# Reading the interface between a nanobody and a thioredoxin-like protein

The target was a thioredoxin-like fold domain-containing protein from Flavobacteriales, possibly a single domain of a longer chain.

Target sequence: MKNWLFLLFCLTFTFVQAQFDLKDFNQQFKQNSKPIFLYFSTDWCGVCKIQEKEIEKHPTIKSKLNTDFYYIKLNGESEEVIEFLDQKYQPNSQNKTHSFVTEFVPNKDIAFPLWIILDENLEVLGKFSGLIKKKNFEQLFIQIKKE

The binder was a nanobody (VHH), with residues numbered sequentially along the chain and not by an antibody scheme.

Starting sequence: QVQLVESGGGLVQAGDSLRLSCAASGRTDSIAAMAWFRQAPGKEREFVAAISWSLGFTYYADSVRGRFTISKDNAKNTVNLRMNSLKSEDTAIYYCAASLSDYIDGNNPGARWDYWGQGTQVTVSS

The predicted pose of the binder on its target:
Amino acid sequence: MKNWLFLLFCLTFTFVQAQFDLKDFNQQFKQNSKPIFLYFSTDWCGVCKIQEKEIEKHPTIKSKLNTDFYYIKLNGESEEVIEFLDQKYQPNSQNKTHSFVTEFVPNKDIAFPLWIILDENLEVLGKFSGLIKKKNFEQLFIQIKKE
Amino acid sequence: QVQLVESGGGLVQAGDSLRLSCAASGRTDSIAAMAWFRQAPGKEREFVAAISWSLGFTYYADSVRGRFTISKDNAKNTVNLRMNSLKSEDTAIYYCAASLSDYIDGNNPGARWDYWGQGTQVTVSS
Repeated sequence: MKNWLFLLFCLTFTFVQAQFDLKDFNQQFKQNSKPIFLYFSTDWCGVCKIQEKEIEKHPTIKSKLNTDFYYIKLNGESEEVIEFLDQKYQPNSQNKTHSFVTEFVPNKDIAFPLWIILDENLEVLGKFSGLIKKKNFEQLFIQIKKE
Repeated sequence: QVQLVESGGGLVQAGDSLRLSCAASGRTDSIAAMAWFRQAPGKEREFVAAISWSLGFTYYADSVRGRFTISKDNAKNTVNLRMNSLKSEDTAIYYCAASLSDYIDGNNPGARWDYWGQGTQVTVSS
């Protein structure tokens, strides 16, 4: 009986850790505003796995995403509350797509992977679905610095 | 309220280059993205390339990636398609399209285009 209670406690601790990571971004952004790459994926999305491998195999791209910008990877079908800066977004009880995703793209139009690019003032610079390859990232990084 | 007029089509040899242009007129300040599509004889119209207005982000069909380049003009009313290393399979009517939506769906790039041009013929002979 005690081992079963310990396992349940570990599961709840895991959920708390996921929310804590987004709180670190919230604090960092308020201290140092930089453009944001929001990346939405799902567990079933094969193209999302290809996208993530594309980033991993190009250390320059991965490094720039993590140093020059905020790169935020989220599950677009998360069942958790997402706190983005000063706002809380609830999971959607009527469909799988999280309400944070539908803030940017109407539910009927959503396709994953979904990229939302924000400037340091939280204005939307771009909304894209699909695979972004190395050369596309390089062009985006240059264009965002000009903005 | 937006009119699109393509130009630059013609007859070329395989391996040649060609530049298409699309001029937009009317309420062009509402355009959020532009694209090129093509339709070969007996085939459905297919996506070629798109460019977003704000970031200049480009998106290409796999069949043209690395050979074609979409760009927007300094005037911002014109979109261009530079077509290099042309093949007979590139023979088609090329259509310009514009969208008022700032969202490009790379998974279904044929959807969400509000305005269309009349098309310009490109013929690539062997």

The site on the target centered on a strand carrying L125, K127, F128 and S129. It also took in a helical face bearing N136, Q139, L140, Q143 and I144, and a patch formed by V105, D109 and L114. The nanobody met this surface with its CDR2 and CDR3 loops. All structures and binding effects described here were computed, not measured.

## 1. D to W at position 102

D to W at position 102, in CDR3, was predicted to be highly unfavorable for binding. The binder's D102 had rested against the target's K127 and formed a salt bridge with it. With tryptophan, no reliable pose emerged. Losing the negative charge that paired with the lysine was a likely cause, and the starting design was kept.

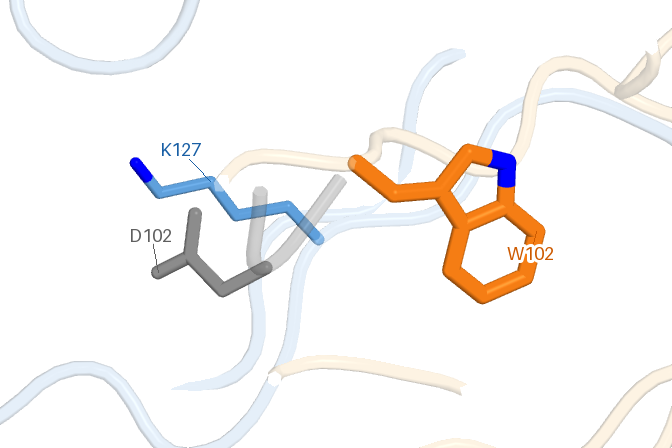
D to W at position 102 beside the target's K127, overlaid on the earlier pose, with the old side chain gray, the new one orange and target residues blue. The close-ups each come from a single predicted structure, whose polar contacts are dashed; the discussion ignores those that don't recur across predictions.

## 2. G to E at position 106

The variant with G to E at position 106, also in CDR3, was predicted to bind the target worse. G106 had made a backbone-to-backbone hydrogen bond with the target's S129, whereas the variant could not be placed with confidence. Glutamate may have brought a charge, costly to strip of water, into a spot with nothing to balance it. The mutation was dropped.

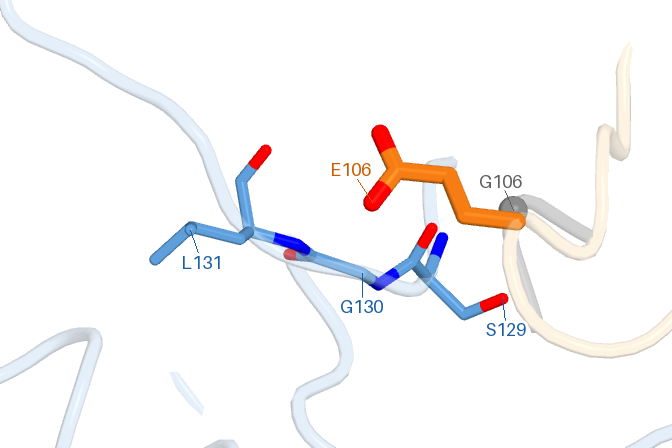
G to E at position 106, overlaid on the earlier pose, with the target's S129, G130 and L131.

## 3. L to I at position 55

With L to I at position 55, in CDR2, the binder was expected to hold the target more tightly. Leucine had packed against the target's L125 and L140, while isoleucine kept only the L125 contact, so the contacts did not explain the gain. Both side chains are hydrophobic and equal in size, but isoleucine branches closer to the backbone. This became the best design so far.

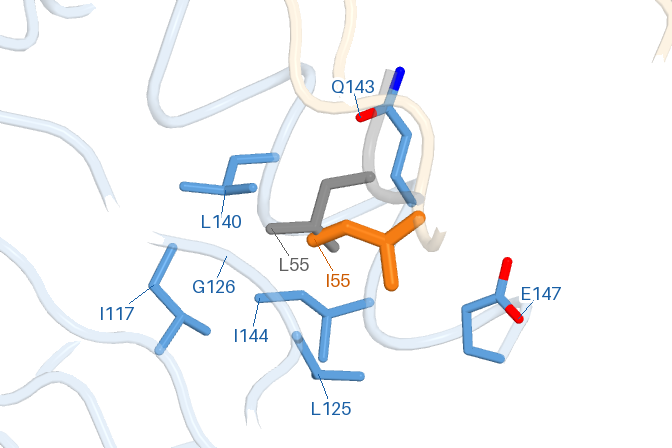
L to I at position 55 among the target's L125, L140, I144 and neighboring residues.

## 4. G to N at position 56

G to N at position 56 had essentially no effect on predicted binding. This CDR2 residue hydrogen-bonded to the target's Q143 through its backbone both before and after, an interaction that needs no side chain. Elsewhere, the binder's Y103 gained a hydrogen bond to the backbone of the target's A111, to no evident benefit. The best design so far kept its glycine.

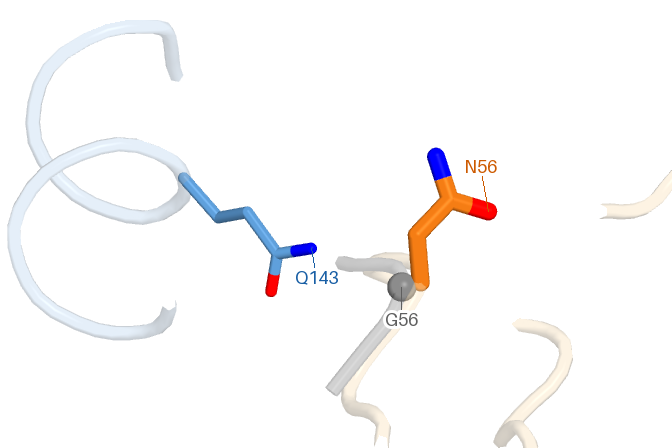
G to N at position 56 next to the target's Q143.

## 5. Y to R at position 103

Y to R at position 103 was computed to be strongly unfavorable. This CDR3 tyrosine had lain against the target's V105, D109, L114, K127, F128 and S129, hydrogen-bonding to S129 and the backbone of D109. The arginine variant had no dependable pose. Although D109 might seem a natural partner, the pocket was partly hydrophobic and already held a lysine, so it probably suited a positive charge poorly. Tyrosine stayed.

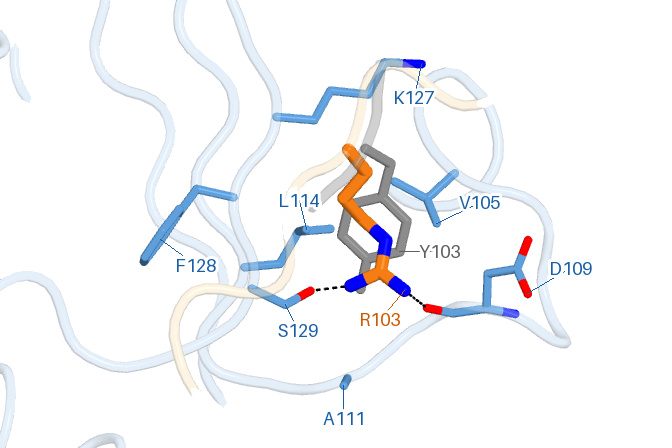
Y to R at position 103 with the target's V105, D109, A111, L114 and K127 to S129.

## 6. F to S at position 57 and Y to F at position 59

The variant combining F to S at position 57 with Y to F at position 59 was predicted to bind far worse. In CDR2, F57 had contacted the target's F128 and L140, and Y59 had also leaned on F128. No convincing complex was modelled afterward. Serine removed a large hydrophobic surface and phenylalanine removed a hydroxyl, but their effects could not be separated. Neither mutation was retained.

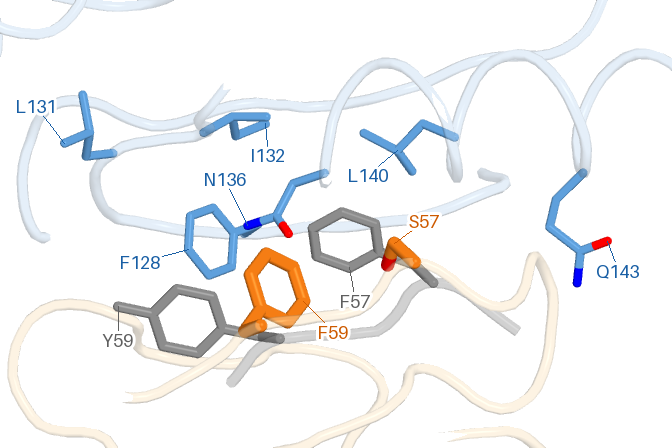
F to S at position 57 and Y to F at position 59 near the target's F128, N136 and L140.

## 7. I to F at position 55 and Y to R at position 59

With I to F at position 55 and Y to R at position 59, the binder was expected to grip the target much less well. I55 had packed against the target's L125 and Y59 against its F128, and the variant's placement was uncertain. The bulkier phenylalanine may have crowded its site, or arginine may have been a poor substitute for an aromatic neighbor of F128. Both were discarded.

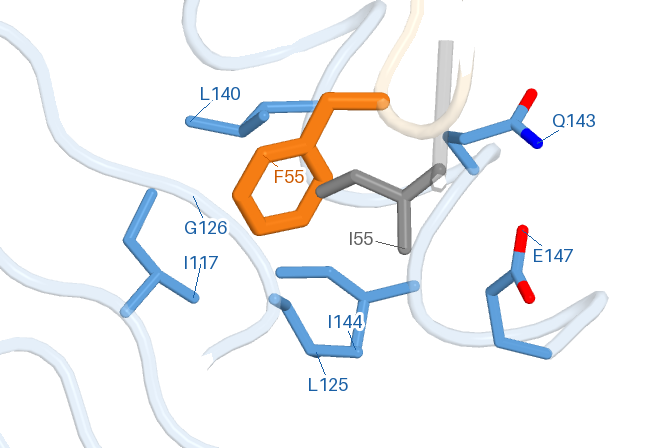
I to F at position 55 with the target's L125, L140, I144 and nearby residues.

## 8. G to N at position 56 and I to F at position 104

Together, G to N at position 56 and I to F at position 104 improved predicted binding. Like isoleucine, F104 in CDR3 made backbone hydrogen bonds with the target's K127 and S129 and packed against F128. N56 now only grazed the target's Q143, with the backbone bond gone. The binder's Y103 gained a hydrogen bond to the target's A111 backbone, and the binder's D105 lost one to S129.

Because N56 alone had made little difference, the gain probably came from F104, whose ring may have fitted F128 better. Both mutations entered the best design so far.

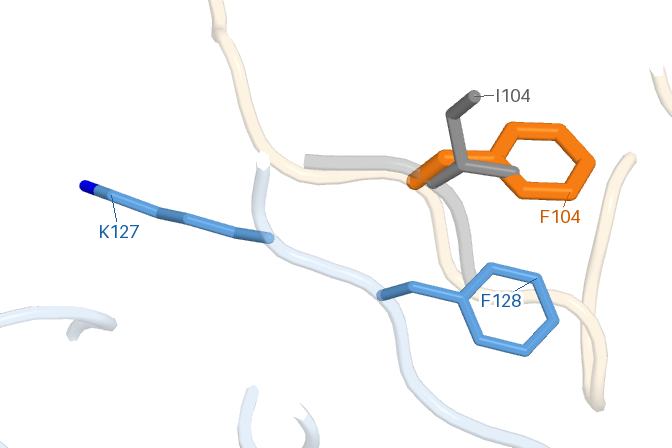
I to F at position 104 against the target's K127 and F128.

## 9. F to E at position 104

F to E at position 104 was very unfavorable in the predictions. The variant yielded no trustworthy pose, where F104 had paired with the target's strand and covered F128. Glutamate can make the same backbone bonds in principle, so the side chain was the likelier problem: isoleucine and phenylalanine had both offered F128 a nonpolar partner. F104 remained.

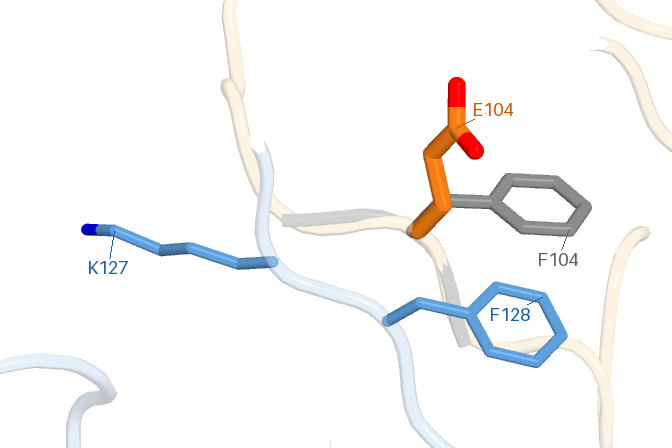
F to E at position 104 beside the target's K127 and F128.

## 10. D to S at position 105

The variant with D to S at position 105 was computed to bind much worse. The binder's D105 had only brushed the target's D109, A111 and S129, yet with serine the complex could not be modelled confidently. Such light contacts did not account for the loss. The aspartate may have helped shape CDR3, and it was kept.

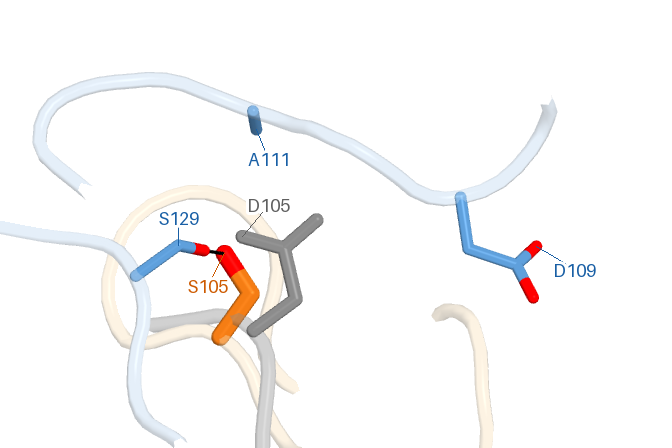
D to S at position 105 of the binder near the target's D109, A111 and S129.

## 11. D to Q at position 102

With D to Q at position 102, the binder was predicted to hold the target far less tightly. Again, a clear pose with a salt bridge to the target's K127 gave way to an uncertain one. Glutamine is polar and much smaller than tryptophan, but it is also neutral. The two results together pointed to the charge more than to bulk, and D102 was retained.

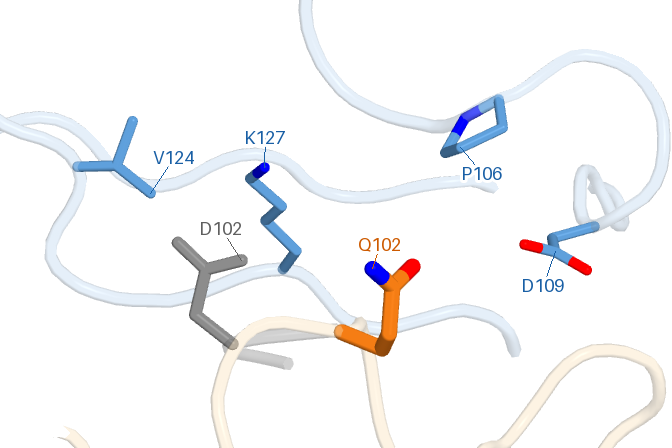
D to Q at position 102, overlaid on the earlier pose, with the target's P106, D109, V124 and K127.

## 12. G to L at position 106

G to L at position 106 strengthened modelled binding. Leucine preserved the backbone bond to the target's S129 and added packing against F128 and I132. Elsewhere, the binder's F57 and T58 gained contacts with the target's Q139, while Y103 lost its hydrogen bond to S129. There was evidently room for a side chain, and the hydrophobic neighbors could explain why leucine fared better than glutamate had. L106 was carried forward.

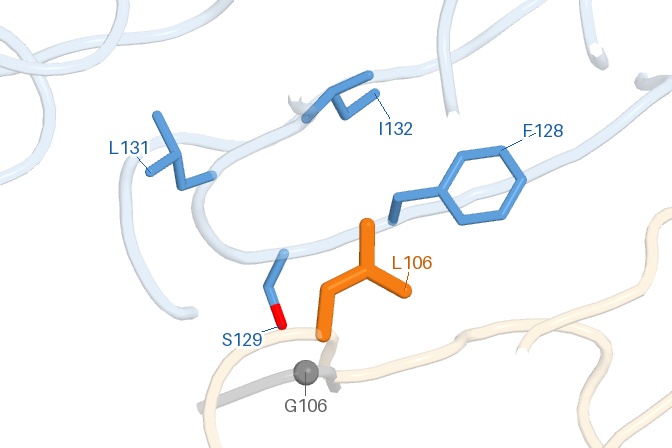
G to L at position 106 with the target's F128, S129, L131 and I132.

## 13. S to L at position 52

S to L at position 52 was predicted to be favorable. This CDR2 serine had made no consistent contact with the target, but leucine reached F128. The longer, nonpolar side chain probably helped shield that ring from water, alongside the binder's F57, F104 and L106. The variant became the best design so far.

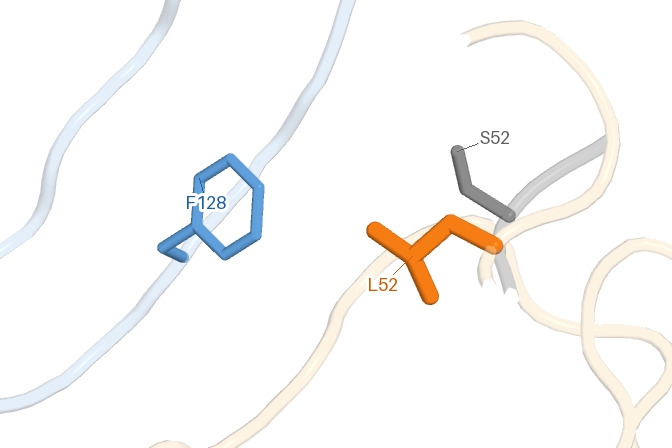
S to L at position 52 next to the target's F128.

## 14. I to Q at position 55 and F to L at position 57

The variant with I to Q at position 55 and F to L at position 57 was expected to bind the target worse. Q55 kept the contact with the target's L125 and added a hydrogen bond to the V124 backbone. L57 still touched F128 and L140, but traded N136 and Q139 for Q143. The binder's T58 likewise moved its hydrogen bonds from Q139 to Q143, Y59 bonded to N136, and L52 lost contact with F128.

CDR2 appeared to have shifted, and the new hydrogen bonds may not have repaid the lost packing. Neither mutation could be blamed alone, and both were dropped.

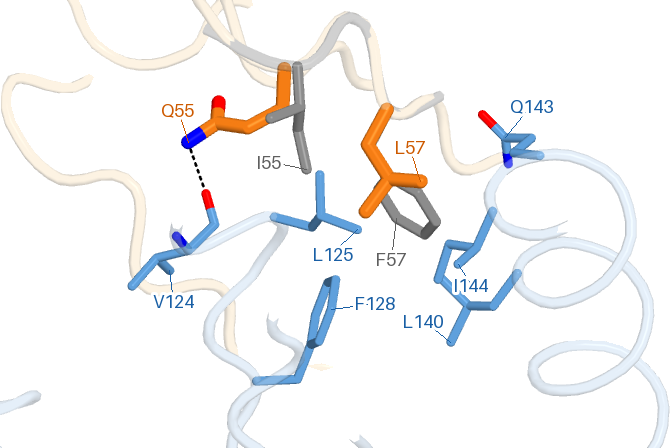
I to Q at position 55 and F to L at position 57, with the old binder overlaid on the new pose, near the target's V124, L125, F128, L140 and Q143.

## 15. Y to L at position 103 and N to G at position 107

With Y to L at position 103 and N to G at position 107, the binder was predicted to bind more avidly. L103 still packed against the target's V105, D109, K127 and F128, but gave up tyrosine's contacts with L114 and S129 and its hydrogen bonds to the D109 and A111 backbones. N107 had lightly touched the target's V47 and S129 to L131, while glycine just skimmed S129.

The thinner set of contacts did not explain the gain, and neither mutation was tested alone. Leucine, unlike arginine, kept position 103 uncharged, and glycine may have relaxed the loop. Both were kept.

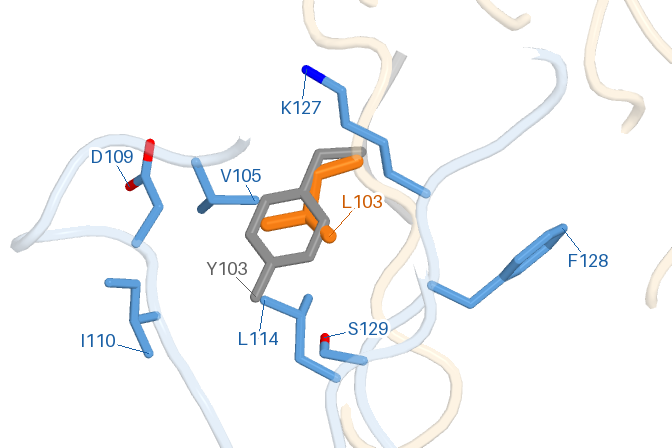
Y to L at position 103 with the target's V105, D109, I110, L114 and K127 to S129.

## The final design

The best design overall carried L52, I55, N56, L103, F104, L106 and G107. It was predicted to bind far better than the starting nanobody, with a confidently modelled interface.

Final sequence: QVQLVESGGGLVQAGDSLRLSCAASGRTDSIAAMAWFRQAPGKEREFVAAILWSINFTYYADSVRGRFTISKDNAKNTVNLRMNSLKSEDTAIYYCAASLSDLFDLGNPGARWDYWGQGTQVTVSS

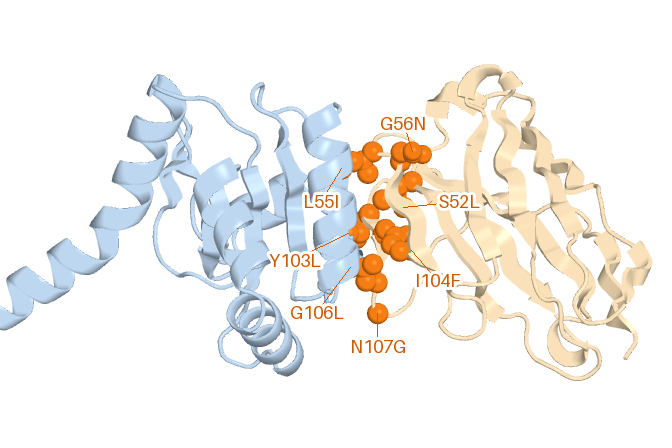
The final complex, with the target pale blue, the binder pale orange and side chains that differ from the start as orange spheres.

## What this target wants from a binder

The predictions favored surrounding the target's F128 with hydrophobic side chains: leucine at binder positions 52 and 106, and phenylalanine at 57 and 104. Position 103 joined this group, accepting tyrosine or, in combination with G107, leucine. Isoleucine was the preferred residue at 55, where it finally lay against the target's L125 and I144.

The favored polar anchors were aspartate at binder position 102, paired with the target's K127, and backbone hydrogen bonds from positions 104 and 106 to the target's strand. The binder's S54, T58 and R112 added contacts with L125, Q139 and D109, respectively, but were never varied. Aspartate was also preferred to serine at binder position 105, despite its scant contact.

The predictions argued against neutralizing position 102 and against placing arginine at 103 or glutamate at 104 or 106. Replacing F57 or Y59 also called for caution, although those residues were only ever changed alongside another.